# Nanobody swaps against an allene oxide cyclase barrel-like protein

The surface covered by this nanobody was a patch of strands and loops on an allene oxide cyclase barrel-like domain-containing protein from Actinomycetes. It mixed many acidic side chains with a few basic and nonpolar ones. All structures and binding effects described here came from prediction, not from laboratory tests.

Target sequence: MAEDKVMKFVAKPINREVFKNGSSETNIGDRSLFTHALFRDGEEVGFDGGACTVVRIEDDGRYYILCNVSMMLPEGTIAFQTFVEEVFPPPPFYAAITGGTGEYRGISGEMHIDPASPDTHYYTLYLD

Starting nanobody: EVQLVESGGGLVQAGGSLRLSCVASGISIVPFIQAWYRQPPGNERDWVATINARRIRYADSVKGRFTVSRDNAKNTLYLQMNSLEPEDTATYYCWDREFFIWGQGTLVTVSS

Here is the predicted structure of the unmutated complex.
């Protein structure tokens, strides 16, 4: 049986920009772009960059985002994707690991993201 | 240039009420997402409430006692706090998601 592998990072927001695709509070196609500094064992090791797009809005104002993110690390890159209702504060959620490069070629599994505060998010990768 | 400024904190007896204000400058608070957080002495910041145009959410510990509102003409976010308890003692902060900015905070002390 394959052994389970776990990788952990702390992500700290660097910047964020929001682009509105309309004049309402929330519009289909609204997009946020962001980056985070990534820490492993307390040391900064890289950064990630990503985008979330509003793809669905309910009549009661709930809305759903599709997000894609890639982590740039010394060993290569790791990509992940999620589709969730955006709420604030965001609860912990899972993302699919969609691939990697360099030493991460062939990476698969899922990722737990705990956006514990606006300033600090915890990433836990559960690898196959 | 872009600022959030809280005011209205002070000393109040348990069971009392207090209204906090958060005035924004350099940005419009509508139609964006804002939140109230609080930091009890010696502890981390805790989420209190979030508002967008149609949805307001509250932490379980404040539901039924606290109310968030906005005055678009004054570009101001409010937190009405009723039935205050000593455990509500904290520095209260407003936060804007769009610009990822915090206010400087206003201290609320609830005496028993």

Numbering ran sequentially along each chain, without an antibody scheme. Every swap was made in the binder, on the best design so far, called the working design.

At the start, the binder's CDR1 lay against target K20, E25 and F88, while CDR2 reached target E25, E85 and F88. CDR3 met target P13, R16, V18, E86, F88 and P118, and framework aromatics touched target P89 and P118.

## A35->E

Consider A35->E in CDR1. Relative to the starting design, predicted affinity fell. The alanine had only grazed target F88, and the variant had no reliable pose. A larger, charged side chain was probably hard to accommodate beside that nonpolar ring.

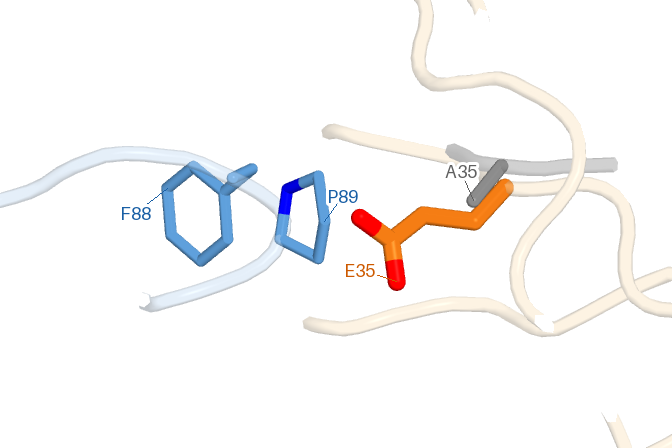
A35->E beside target F88 and P89, with the old side chain gray, the new one orange and target residues blue. The close-ups each come from a single predicted structure, whose polar contacts are dashed; the text follows the consensus of the predictions, so the two can differ.

## P31->L, F32->L and R54->H

This variant left predicted affinity about level. In CDR1, L31 rested on target E25 as proline had, while L32 lost the contact with target K20. In CDR2, R54 had skimmed target E25 and G61, and histidine settled against G61. These changes may have been minor, or may have offset each other.

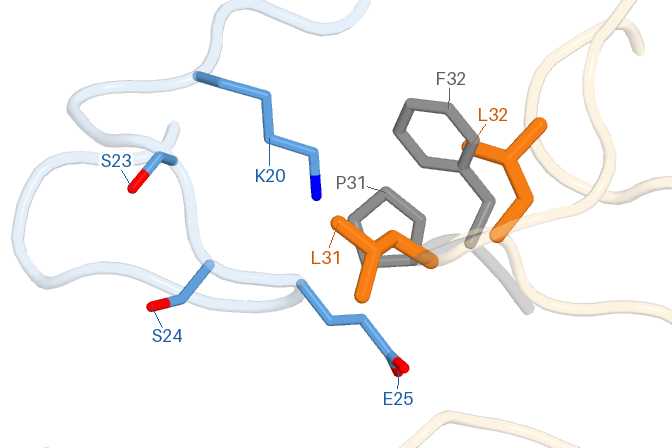
P31->L and F32->L with target K20, S23, S24 and E25.

## N52->G and R97->K

Together, N52->G and R97->K appeared inconsequential for predicted binding. Glycine in CDR2 gave up a hydrogen bond to target E25. Lysine in CDR3 kept the salt bridge to target E86 and the like-charge encounter with target R16, but no longer packed on R16 or F88. Binder F100 gained contact with target R16, and binder E98 left target V18. The E25 hydrogen bond seemed dispensable.

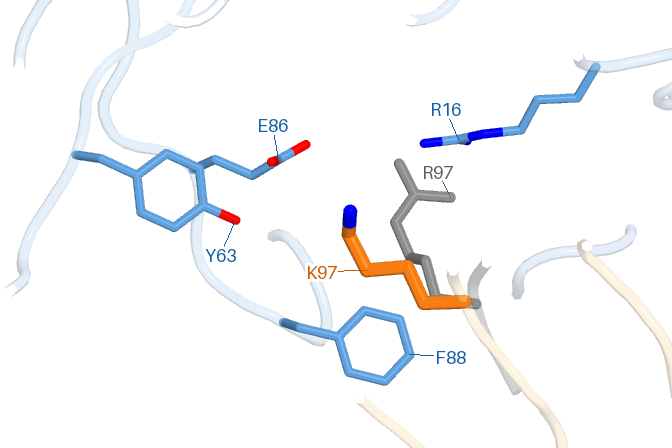
R97->K among target R16, Y63, E86 and F88.

## R54->G, R57->P and E98->G

These swaps lowered predicted affinity, and no dependable pose emerged. In CDR2, R54 had made only glancing contact, but R57 had hydrogen-bonded to the backbone of target F88, which proline could not do. E98 in CDR3 had lain against target V18. Glycine and proline could also have altered the loop shapes, so the cause remained open.

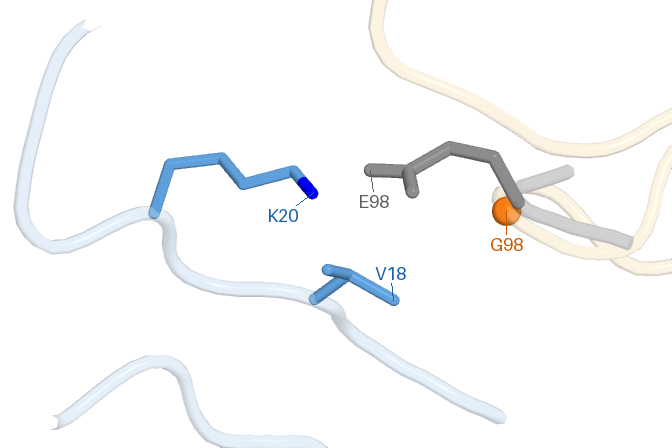
E98->G near target V18 and K20.

## R97->A

R97->A gave roughly unchanged predicted affinity. Alanine lost the salt bridge to target E86, stayed against target F88 and made a backbone hydrogen bond to target R16. Binder P31 slipped off target E25. Relief from two neighbouring positive charges plausibly paid for the lost bridge.

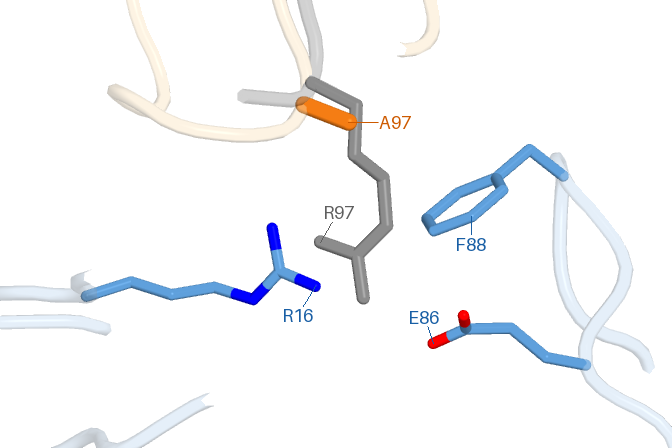
R97->A with target R16, E86 and F88.

## N52->Y, R54->N and R55->N

This CDR2 trio appeared detrimental to predicted binding, and the binder could not be placed with confidence. N52 had hydrogen-bonded to target E25, R54 had brushed the surface, and R55 had paired with target E85. Tyrosine's bulk or the loss of positive charge near an acidic patch could have been responsible.

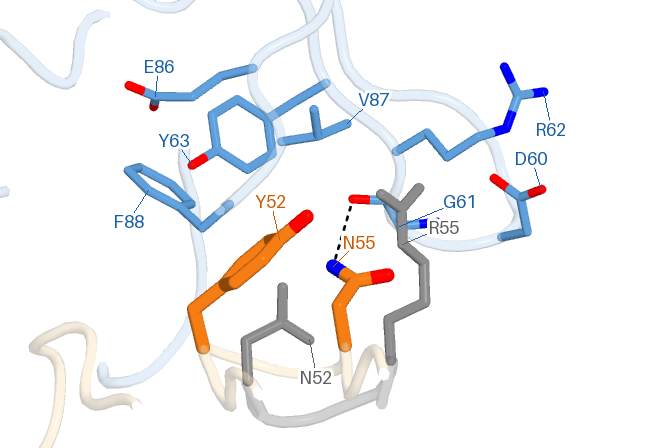
N52->Y and R55->N with target D60, G61, R62, Y63, E86, V87 and F88.

## F32->Y

With F32->Y in CDR1, predicted affinity neither rose nor fell appreciably. Phenylalanine had leaned on target K20, whereas tyrosine found no stable partner. As with the earlier leucine, losing that contact seemed to cost little.

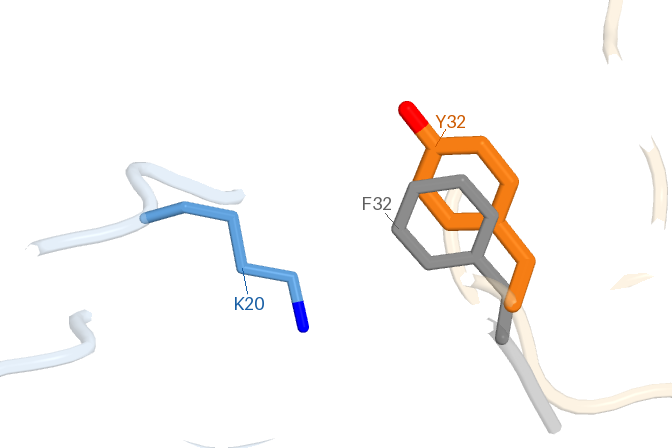
F32->Y near target K20.

## N52->M and W95->M

This variant brought a large predicted affinity gain and became the working design. M52 in CDR2 traded the hydrogen bond to target E25 for packing against target Y63 and E86. M95 in CDR3 kept tryptophan's partners, target F88 and P118.

Binder V30 gained contact with target S24, binder P31 moved from E25 to target K20 and S24, and binder A53 lost its backbone bond to E25. Flexible, nonpolar methionines may have let the surfaces settle together better, although neither swap was tried alone.

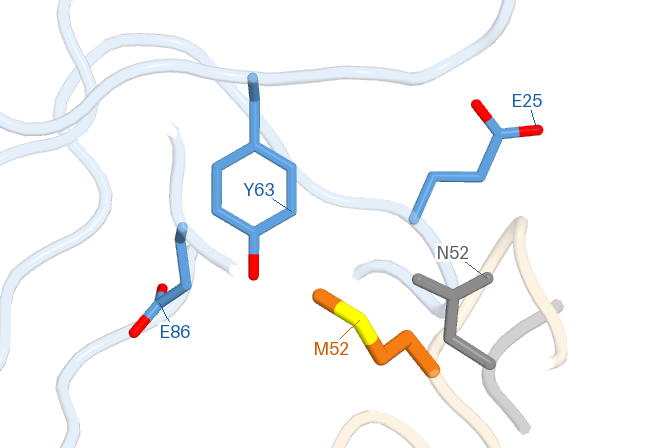
N52->M with target E25, Y63 and E86.

## T50->N, A53->G and M95->T

These swaps appeared strongly detrimental to predicted binding, leaving no credible pose. T50 in CDR2 had packed on target F88 and hydrogen-bonded to its backbone, while M95 in CDR3 had spanned target F88 and P118. A53 had only skirted target S24, E25 and T26. Disturbing two partners of F88 at once was a plausible cause.

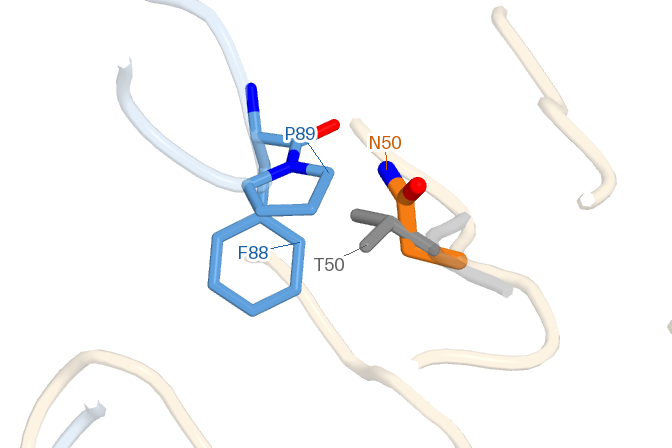
T50->N beside target F88 and P89.

## P31->A, R54->M and E98->T

Consider this set, with a swap in each CDR. Predicted affinity dropped sharply, and the pose was uncertain. P31 had rested on target K20, S23 and S24, and R54 on target E25. E98 now had a salt bridge to target R16 as well as contact with V18. Threonine could not keep that charge pair, but its share of the loss was unknown.

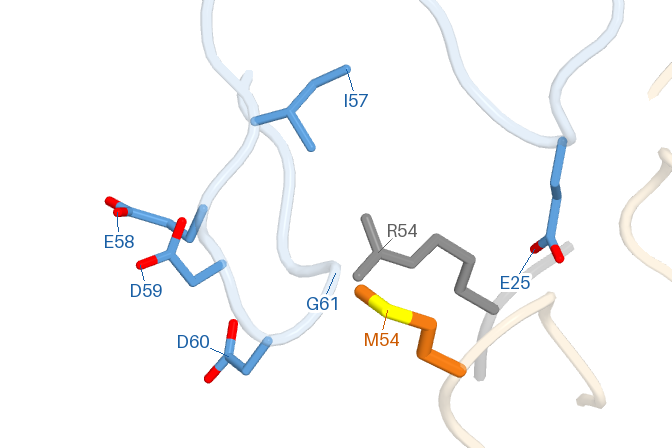
R54->M with target E25, D59, D60 and G61.

## V30->T, I33->W and R55->Y

The result was a large predicted affinity loss, without a trustworthy pose. In CDR1, V30 had touched target S24 and I33 had packed on target F88. R55 in CDR2 had lain along target G61 and R62 while pairing with E85. Tryptophan may have crowded F88, and tyrosine lacked the charge for a salt bridge.

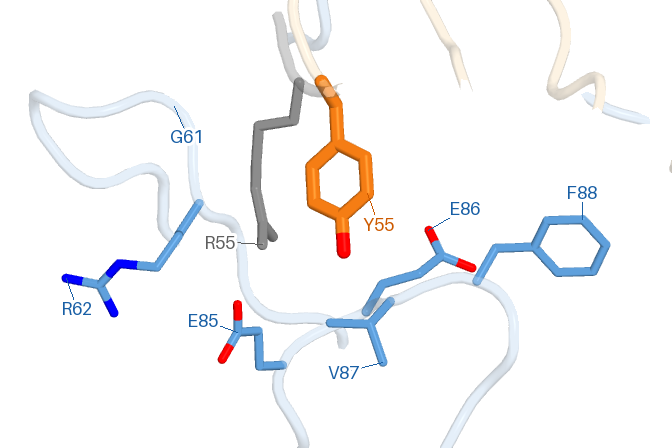
R55->Y with target G61, R62, E85 and F88.

## P31->I

P31->I appeared detrimental to predicted binding. Isoleucine kept target K20 but lost S23 and S24. Binder V30 also left S24, and binder I33 left target F88. New contacts from binder A53 to target E25 and binder R97 to target E86 did not compensate. The branched side chain may have displaced CDR1, although leucine had been tolerated in an earlier combination.

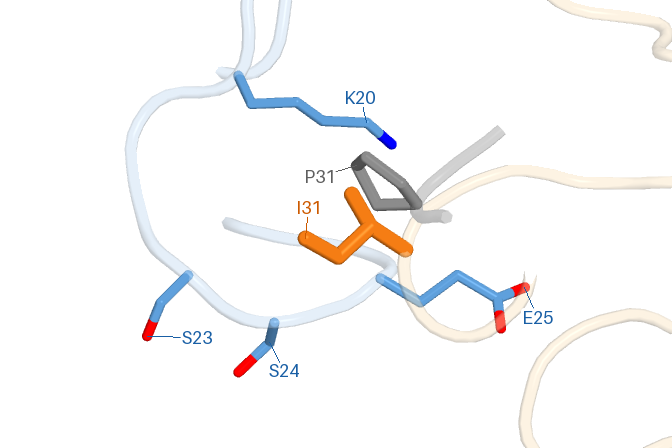
P31->I with target K20, S23, S24 and E25.

## E98->N

Relative to the working design, E98->N lowered predicted affinity. Asparagine stayed against target V18 but lost the salt bridge to R16, and binder V30 and P31 came away from target S24. This single swap suggested that a negative charge near R16 was useful.

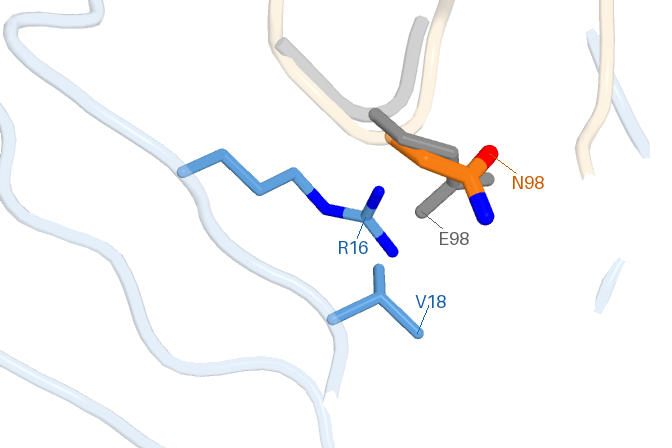
E98->N with target R16 and V18.

## F100->L

F100->L produced a predicted affinity gain and was carried forward. Phenylalanine in CDR3 had packed on target P13, P118 and D119, whereas leucine lay against target R16. A smaller nonpolar group may have fitted more easily, but the contacts alone did not explain the gain.

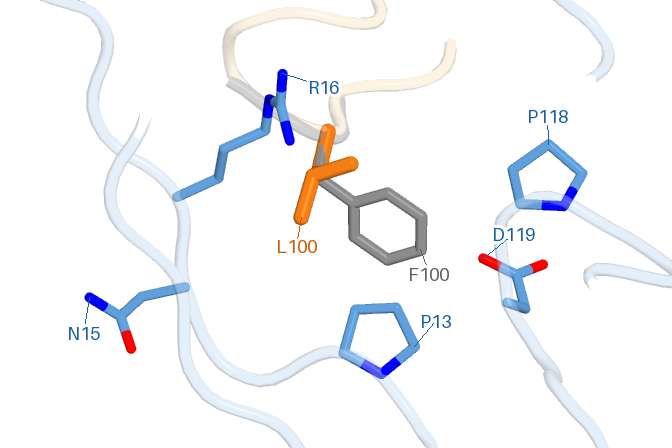
F100->L among target P13, N15, R16, P118 and D119.

## V30->D and R97->D

This pair appeared strongly detrimental to predicted binding. Neither residue at binder position 30 had a stable partner. D97 gave up the salt bridge to target E86 but formed one with target R16, added a backbone hydrogen bond to it and stayed on F88.

However, binder A35, Y37 and M95 all lost contact with target F88, while binder M52 gained it and binder A53 met target E25. The attractive local charge pair apparently came with a poorer overall fit.

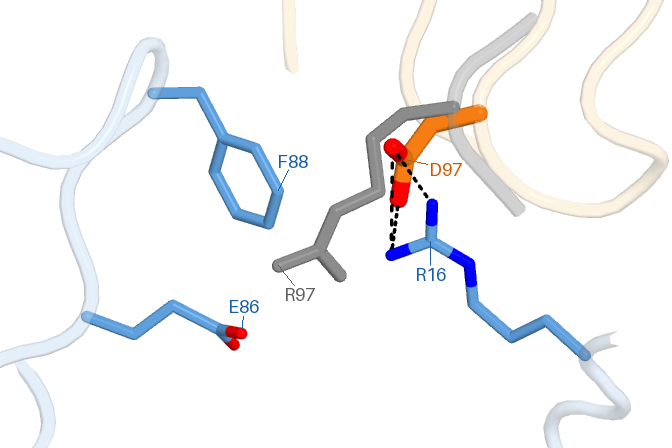
R97->D with target R16, E86 and F88.

## R55->E and R57->M

With these CDR2 swaps, predicted affinity fell steeply and no convincing pose remained. R55 had paired with target E85, so glutamate would have replaced attraction with repulsion. R57 had packed on target V87 and hydrogen-bonded to the F88 backbone, a bond methionine's side chain could not supply. Either change could have mattered.

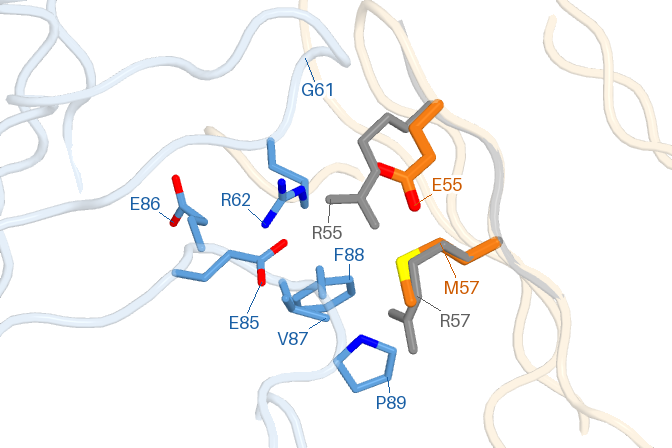
R55->E and R57->M, laid onto the earlier design's pose, with target E85, E86, V87 and F88.

## V30->D, P31->G and R97->D

This variant gave a predicted affinity gain and became the working design. D30 only grazed target S24. P31 had been skimming target K20 and S23, and glycine made a backbone hydrogen bond to K20. D97 again formed a salt bridge and a backbone bond with target R16, while binder E98 lost its own bridge to R16.

Only P31->G separated this variant from the earlier aspartate pair, so glycine made the difference in that setting. Its flexibility and free backbone NH may have let CDR1 adjust without disturbing the packing around target F88. Whether glycine would have helped alone was untested.

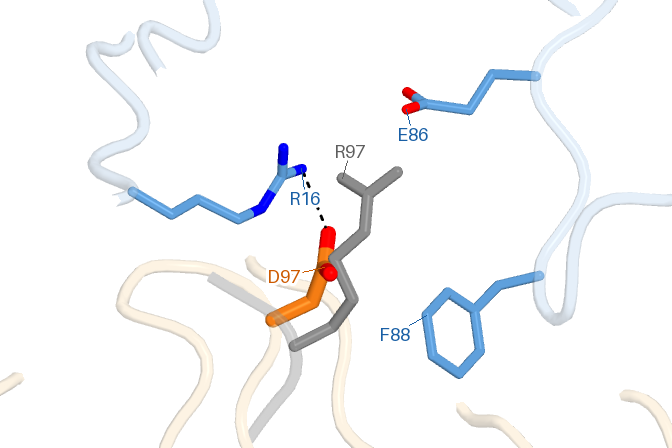
R97->D with target R16, E86 and F88.

## E98->L and F99->L

These CDR3 swaps appeared highly detrimental to predicted binding. E98 had made backbone-to-backbone hydrogen bonds with target E17 and V18. L98 still touched V18, but its backbone bonded to target R16 instead. L99 lost phenylalanine's contact with E17. Binder F32 also left target V18 and K20, and binder Y37 left target F88, suggesting that CDR3 had shifted along the strand and unsettled its neighbours.

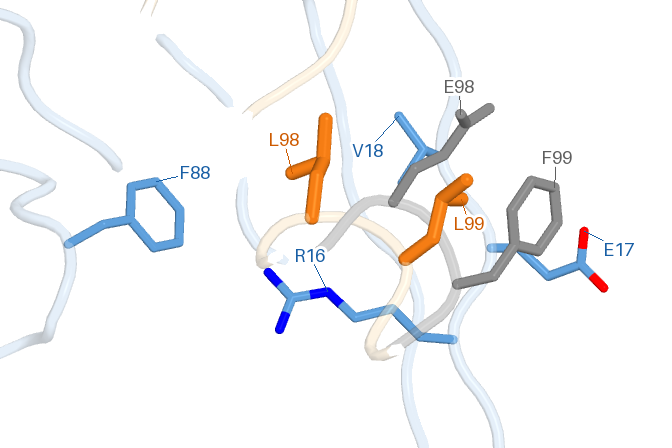
E98->L and F99->L with target R16, E17, V18 and F88.

## D30->Q, T50->S and R54->E

Consider these swaps in CDR1 and CDR2. Predicted affinity was lowered. Position 30 exchanged a slight touch on target S24 for one on E25, and S50 preserved threonine's packing and hydrogen bond at target F88. E54 lost arginine's hydrogen bond to the backbone of target D59 and brought negative charge near E25, a plausible but unisolated cause. New contacts from binder G31 to target E25 and binder M52 to target E86 and V87 did not offset the loss.

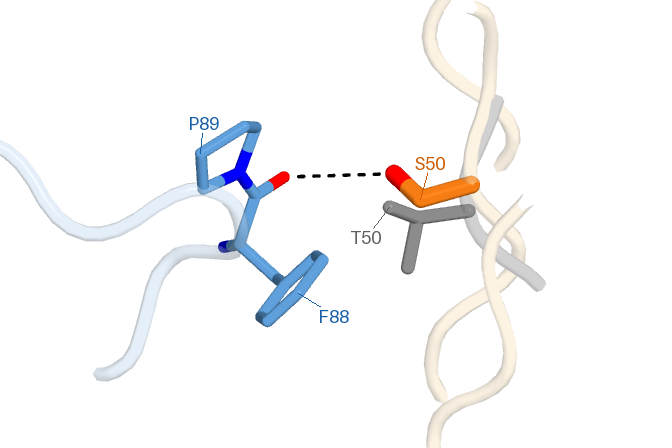
T50->S beside target F88 and P89.

## The final design

The best design carried V30->D, P31->G, N52->M, W95->M, R97->D and F100->L. It was predicted to bind far better than the start, with a moderately confident interface.

Final nanobody: EVQLVESGGGLVQAGGSLRLSCVASGISIDGFIQAWYRQPPGNERDWVATIMARRIRYADSVKGRFTVSRDNAKNTLYLQMNSLEPEDTATYYCMDDEFLIWGQGTLVTVSS

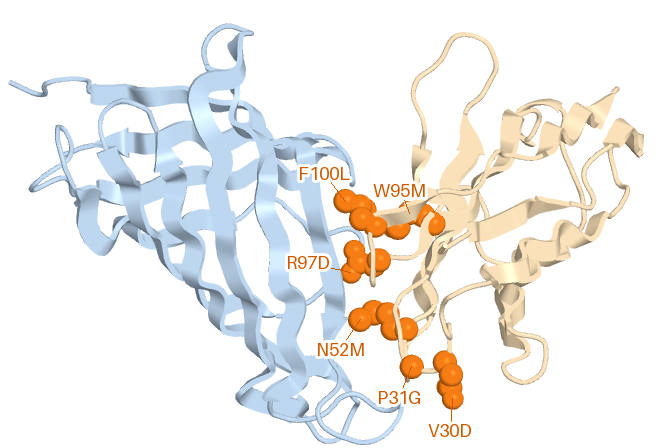
The whole final complex, with the target pale blue, the binder pale orange and side chains that differ from the start as orange spheres.

## What this target wants from a binder

The predictions favored a largely nonpolar cradle for target F88, built from binder I33, A35, Y37, T50 and M95, with binder W47 on neighbouring P89. Methionine at binder position 52, against target Y63, was favored together with methionine at 95. Variants that put charge at 35 or bulk at 33 fared worse.

Along target R16 to V18, the predictions favored an acidic partner for R16, with binder E98 and F99 lying against the strand and leucine at 100. Aspartate at 97 supplied the charge pair, but its combination with D30 helped only with glycine at 31. Binder position 32 was more forgiving in the starting design.

In CDR2, the predictions favored keeping R55 for target E85, and R54 and R57 for the backbone at target D59 and F88, although these arginines were changed only in combinations. Framework R45 and W102 completed the interface at target D119 and P118. The changes to avoid were those that put acids on the CDR2 face, removed glutamate from 98 or loosened the packing around target F88.